We start with an 80-residue minibinder that lays its first and third helices across a largely helical face of its target, a DUF732 domain-containing protein from the Mycobacterium ulcerans group.

The target: MPTHDAFLVALGKAGITYPDAARAIAAAKWICQQVNNGTQTVDVVKQVQSSNSGLQEDGAAKFTAIAANAYCPAILSGHGANPPG

The starting design: SPNLMTKEELYKDNLELIEDLKEVAGLSDETVDRLRKKLKEIFKKNPDKSVKEISFIFAKALDEELEKVHPTGKKGWFQN

Structure prediction before any mutation:
Amino acid sequence: MPTHDAFLVALGKAGITYPDAARAIAAAKWICQQVNNGTQTVDVVKQVQSSNSGLQEDGAAKFTAIAANAYCPAILSGHGANPPG
Amino acid sequence: SPNLMTKEELYKDNLELIEDLKEVAGLSDETVDRLRKKLKEIFKKNPDKSVKEISFIFAKALDEELEKVHPTGKKGWFQN
Repeated sequence: MPTHDAFLVALGKAGITYPDAARAIAAAKWICQQVNNGTQTVDVVKQVQSSNSGLQEDGAAKFTAIAANAYCPAILSGHGANPPG
Repeated sequence: SPNLMTKEELYKDNLELIEDLKEVAGLSDETVDRLRKKLKEIFKKNPDKSVKEISFIFAKALDEELEKVHPTGKKGWFQN
């Protein structure tokens, strides 16, 4: 699945480790669900960090941004473009 | 203002996630069925909870199930 592969590659490039790929993907999808339900990105980052005490604040912010970019592209895109399709 | 998910959309999104994770983690049909039943159960048992609350409850249940299938000994959703 190219989306999941791209997400995991991006985590690796950012130096973010995870217990396994499925759990990282599950966490990323949860992040997107929060954002799509109106949770501000800064509040999602706080929740990611509080759930993972070994993760630094910048690591939590990077994880959240990478997850949102992979699974919530509409929330990150500018206006005026139709989705590919 | 952002587009809000309905509970039906959350349910569908989590069903699709379970199917994707079946391939990513090589989950048995039994594990997939347990996750689908857990998802239904969470919605039934929490009718007054918000989309955000139900999303968190299932995310935690899913993470626990994934740890059982592929034990890492790690708590939380990921490690730095």

The binder's helices cover target A22, A26 and W30, hydrogen-bond to target Q33, and form salt bridges with target R23 and K29. Its tail rests against target A27. Every structure and binding outcome here comes from computation, and none has been measured.

Our first round is L4->Y, at a binder loop residue lying against target N37. The variant is predicted to associate about as readily as the starting design. Tyrosine also reaches target G38, but this extra peripheral contact seems to count for little. The starting design remains the current lead.

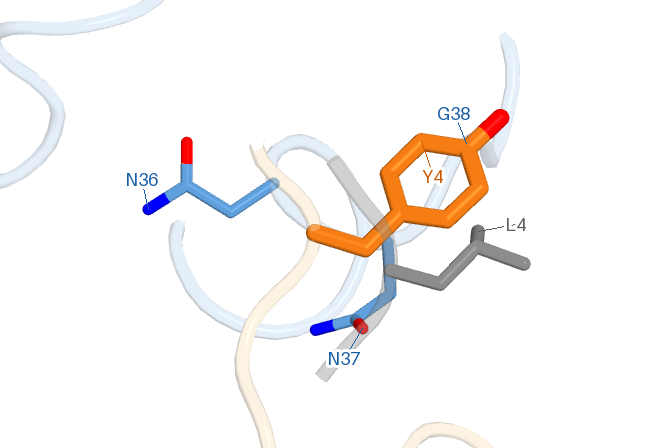
L4->Y beside target N36, N37 and G38, with the old side chain gray, the new one orange and target residues blue. Throughout, dashed lines are the polar contacts of just the one model drawn; a bond that most other predictions lack is treated as absent in the text.

Next comes S55->N + W77->R + F78->Y. The serine hydrogen-bonds to target Q33 and Q34, and both tail aromatics touch target A27. This leaves a much weaker predicted binder. N55 loses the bond to target Q34, R77 bonds to target S53, and Y78 settles among target Y18, P19 and their neighbors. Binder F56 loses target W30, so the tail's gains may be outweighed by losses along the helix.

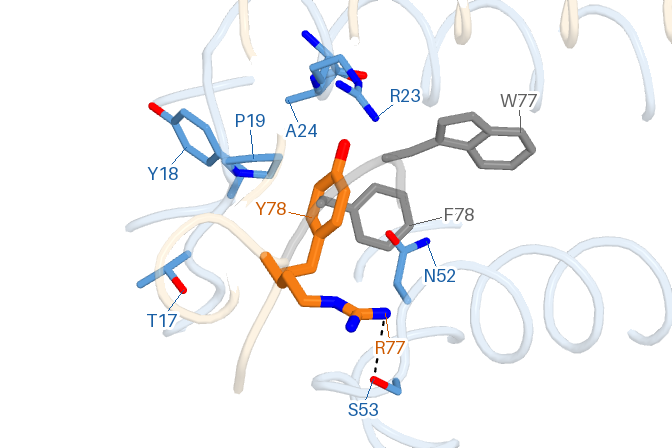
W77->R and F78->Y near target Y18, P19, N52 and S53.

In L17->W + E67->L + F78->Y, we replace a leucine against target A26 and K29, a glutamate paired with target R23, and the phenylalanine on target A27. Binding should weaken sharply. W17 loses target A26, L67 cannot form the salt bridge, and Y78 moves to target T17. Any of these could contribute.

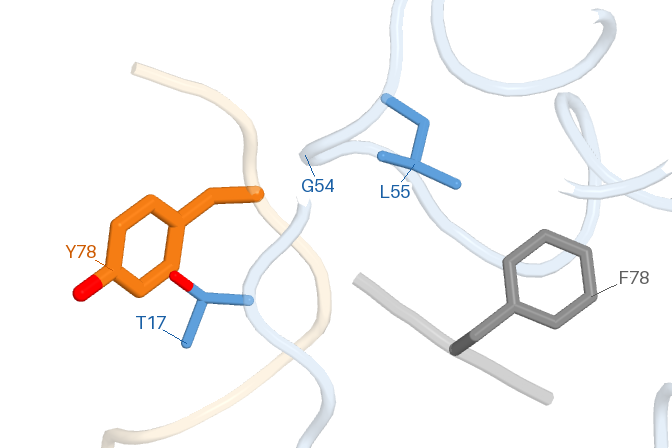
F78->Y near target T17, G54 and L55, with the old binder overlaid on the new pose.

L21->I changes a first-helix residue touching target A22 and I25. The result is probably indistinguishable from the current lead in predicted affinity. Isoleucine keeps only target A22, suggesting some latitude in the shape of this hydrophobe.

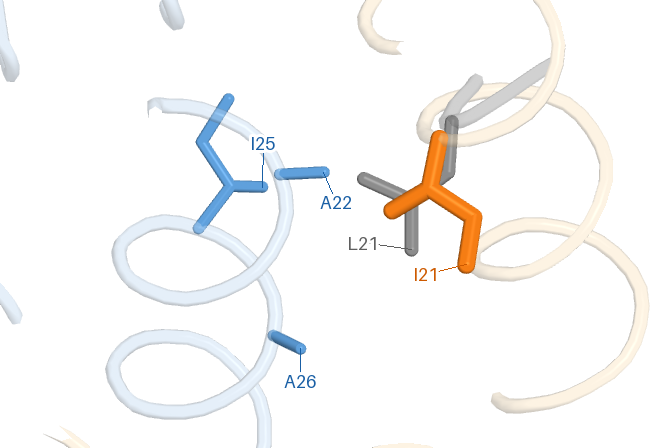
L21->I beside target A22, I25 and A26.

Now take W77->Q, replacing the tail tryptophan on target A27. The prediction is enhanced binding. Glutamine hydrogen-bonds to the backbone of target S51 and S53 and to the S53 side chain, while binder F78 gains target P19 and A24. A slimmer, polar residue seems to suit this loop and let its neighbor settle in. This becomes the current lead.

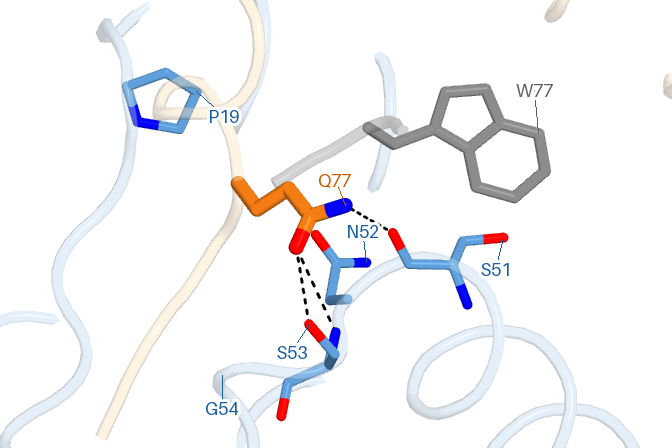
W77->Q near target S51, N52 and S53, with the old binder overlaid on the new pose.

The next round is F56->W + L66->V + F78->Y. F56 grazes target W30, L66 lies against target A22 and R23, and F78 now nestles among target Y18, P19, A24, A27, N52, L55 and F63. The variant is expected to associate far less readily. W56 meets target W30 and V66 keeps its neighbors, but Y78 hardly engages the pocket, and binder V24 loses target A21 and I25. Poorer packing at both places may explain it.

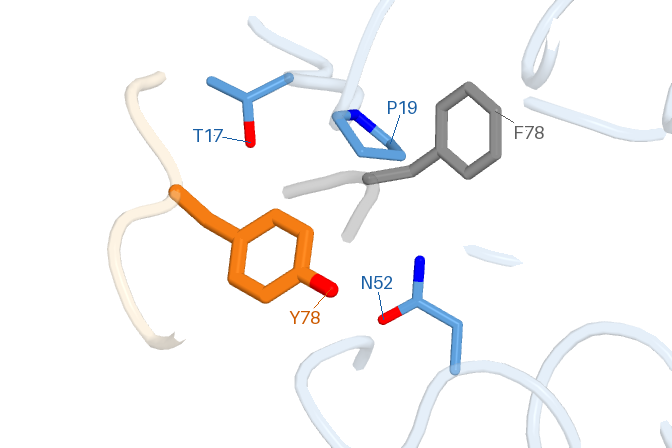
F78->Y near target T17, P19 and N52, with the old binder overlaid on the new pose.

With E23->N + A59->L + F78->Y, we change residues touching target M1, target W30 and that same pocket, respectively. This leaves a binder predicted to be about equally good, so we keep the current lead. L59 adds target A26 and Y78 stays in the pocket, while N23 drifts from target M1 and binder D63 loses its salt bridge. Gains and losses may cancel, and tyrosine can evidently fit at 78.

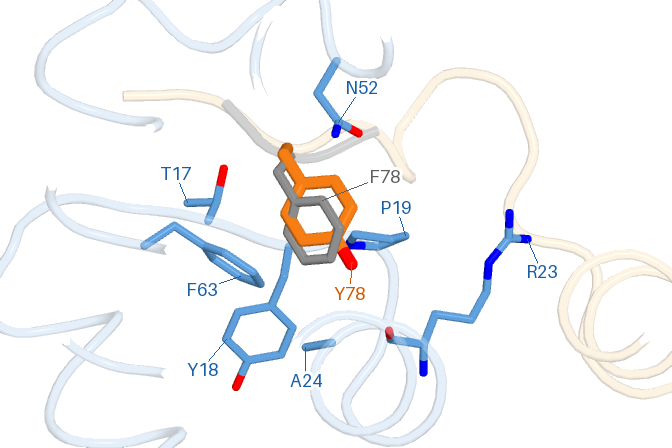
F78->Y among target Y18, P19, R23, A24, N52 and F63.

Consider L10->M + N14->D + E67->R. The first two positions contact target Q33, and the third pairs with target R23. Contact with the target should weaken greatly. M10 and D14 still reach target Q33, but R67 puts positive charge beside target R23. Repulsion is a plausible cause, though the other replacements may share the blame.

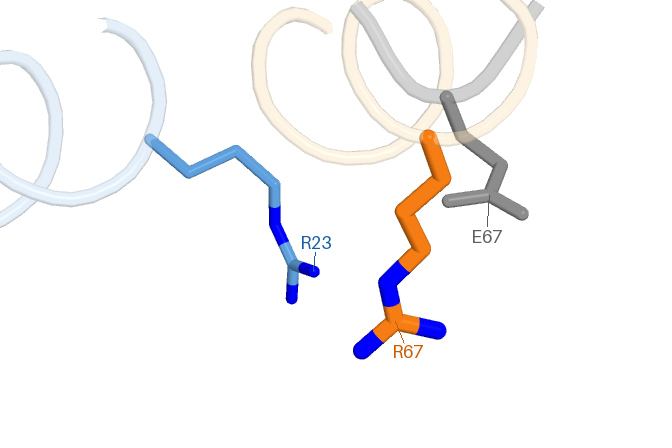
E67->R beside target R23.

Then we have N3->L + L10->Y + F78->D, where N3 brushes target N36 and I75, L10 meets target Q33, and F78 fills the pocket. Modelled binding is far looser. L3 stays marginal and Y10 keeps target Q33, but D78 has no lasting contact, and binder M5 and K52 lose their holds. A small charged group probably suits this largely hydrophobic pocket poorly, though it is not tested alone.

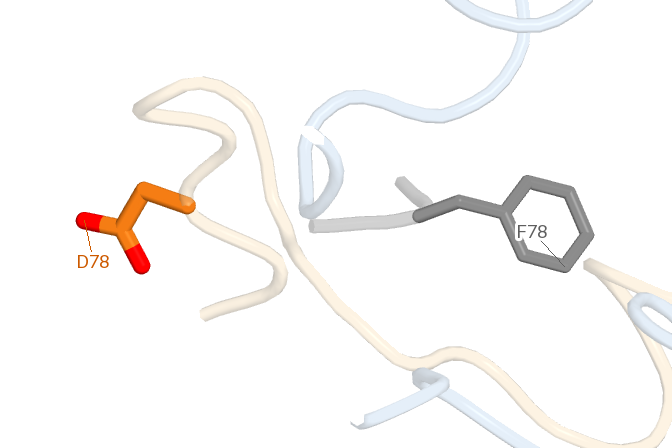
F78->D, with the old binder overlaid on the new pose and no target residue close enough to draw.

We turn to L17->Q + E23->R + A59->F. The leucine touches target A26 and K29, the glutamate target M1, and the alanine target W30. The predicted call is improved binding. Q17 keeps target K29, binder R23 keeps target M1, and F59 spans target A26, A27 and W30. The ring may fill space that alanine left empty, though this round cannot apportion credit. All three go into the current lead.

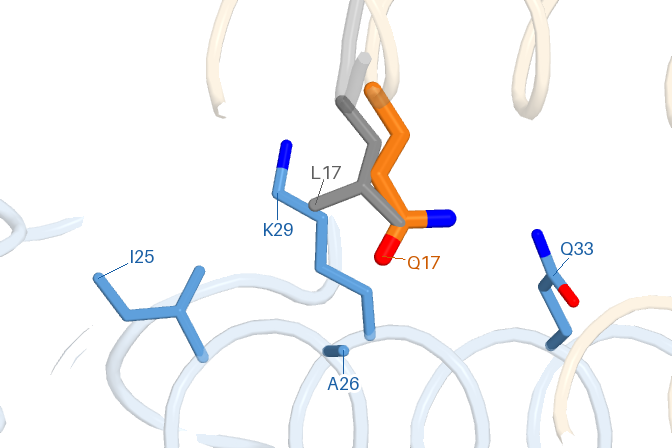
L17->Q near target I25, A26, K29 and Q33.

M5->V + L10->R + D13->M replaces a methionine against target N36, a leucine against target Q33, and an aspartate hydrogen-bonded to that same glutamine. The variant is predicted to associate much less readily. The binder adopts a different pose, with V5 and R10 out of contact and M13 just grazing target Q40. Together, the original residues probably anchor this end.

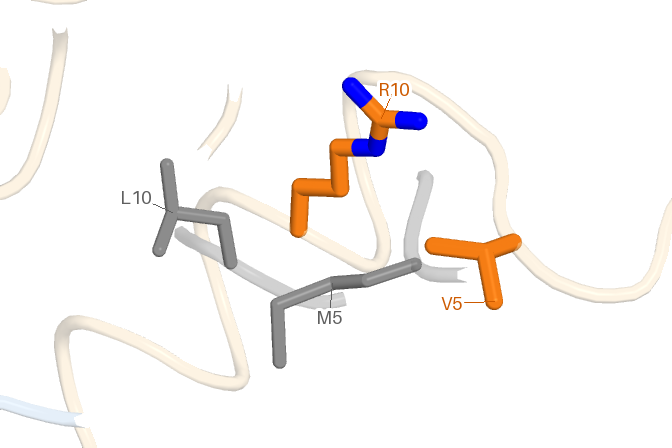
M5->V and L10->R, with the old binder overlaid on the new pose and no target residue close enough to draw.

V24->A trims a side chain that sits against target H4, A22 and I25. That leaves a weaker binder in the prediction. Alanine only skims target H4, so valine's branches are probably needed to reach the hydrophobic patch.

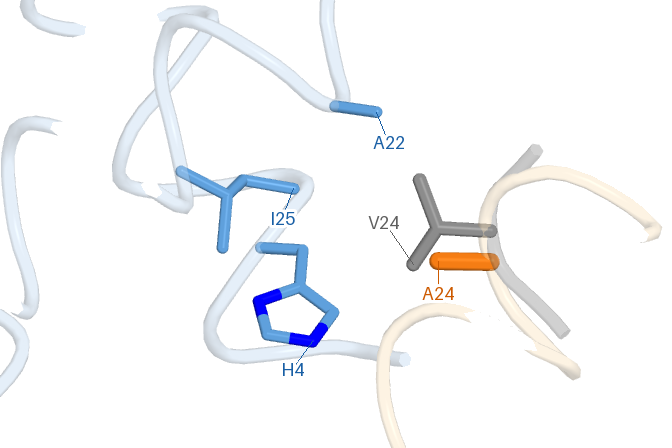
V24->A near target H4, A22 and I25.

Now for D20->T + F59->I + E67->Y. D20 bonds to target H4 and pairs with target K29, F59 covers target A26, A27 and W30, and E67 pairs with target R23. Binding should fall off steeply. The variant cannot be placed reliably, so we have no new contacts to read. Removing both acids and the ring may simply take away too much.

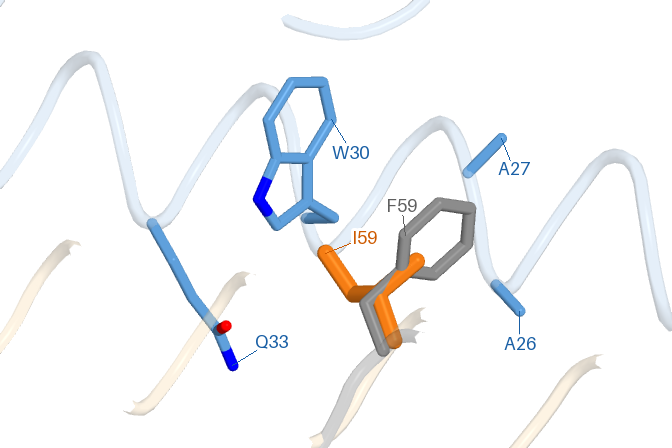
F59->I near target A26, A27, W30 and Q33, with the variant overlaid on the earlier design's pose.

E67->Q alters only the salt-bridge partner of target R23. The computed binding is looser. Glutamine still touches the arginine, but the pose shifts, and binder V24, T72 and F78 each lose a contact. Since size hardly changes, the negative charge seems to matter, consistent with the other replacements here.

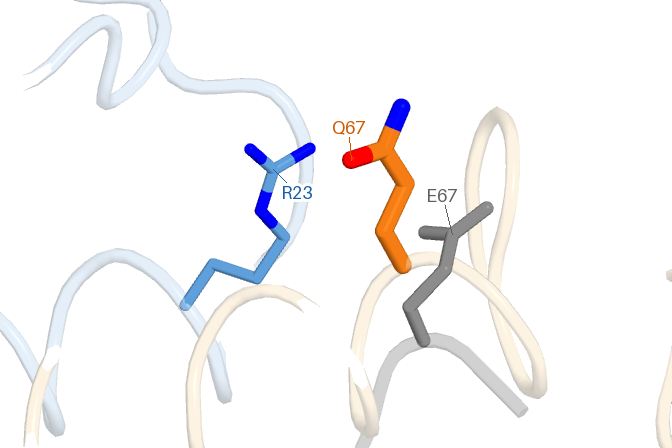
E67->Q beside target R23.

Next is L10->F, at the leucine against target Q33. The prediction is greatly reduced binding. Phenylalanine still touches that glutamine, and the contacts do not explain the drop. The earlier variants that replace this leucine also fare badly, hinting at a strict shape requirement.

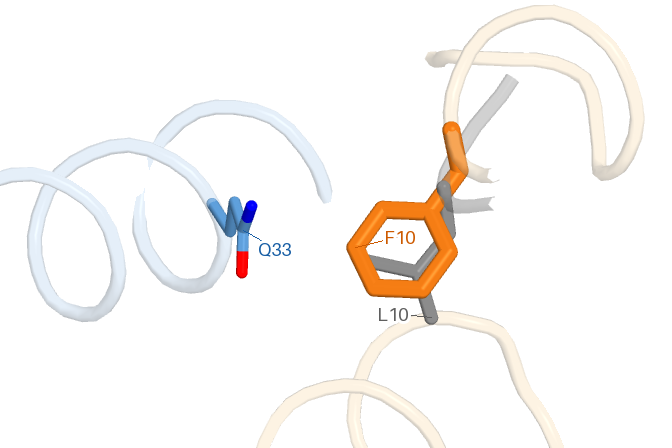
L10->F beside target Q33.

F59->A removes the ring lying over target A26, A27 and W30, leaving binder Q17 and R23 in place. The variant is expected to associate less readily than the current lead. Alanine reaches only target W30, which supports the idea that the ring contributes by covering the small alanines beside it.

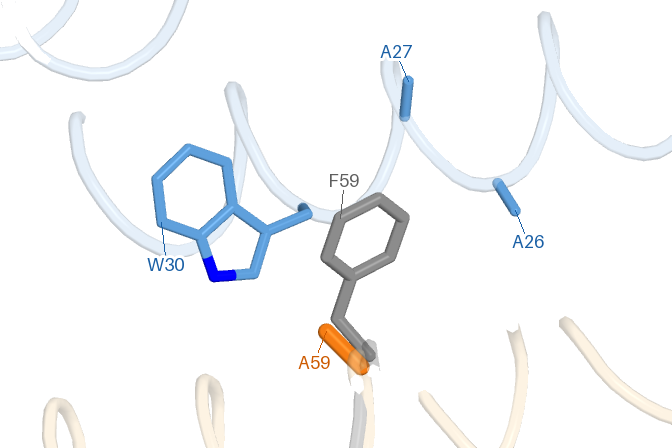
F59->A near target A26, A27 and W30.

The best design overall carries L17->Q + E23->R + A59->F + W77->Q. It is predicted to bind better than the start, with a confidently modelled interface.

Its sequence: SPNLMTKEELYKDNLEQIEDLKRVAGLSDETVDRLRKKLKEIFKKNPDKSVKEISFIFFKALDEELEKVHPTGKKGQFQN

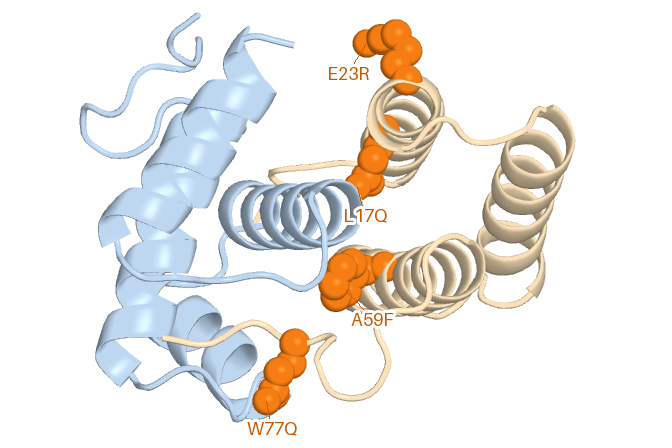
The final complex, with the target pale blue, the binder pale orange and side chains that differ from the start as orange spheres.

So what does this target want? The predictions favor phenylalanine at binder position 59, over target A26, A27 and W30, and valine rather than alanine at 24, against target A22 and I25. They favor an acid at 67, facing target R23, and leucine at 10, beside target Q33. In the tail, they favor glutamine at 77, bonding to target S53, and probably an aromatic at 78, in the pocket around target Y18, L55 and F63. The best design also keeps polar partners for target Q33 at 13, 14 and 55, and an aspartate at 20 for target K29, though none is tested alone.

Positions 4 and 21 look more forgiving. The predictions argue against shrinking 24 or 59 to alanine, putting a ring at 10, or removing the negative charge at 67, and, less directly, against an acid in the tail's pocket.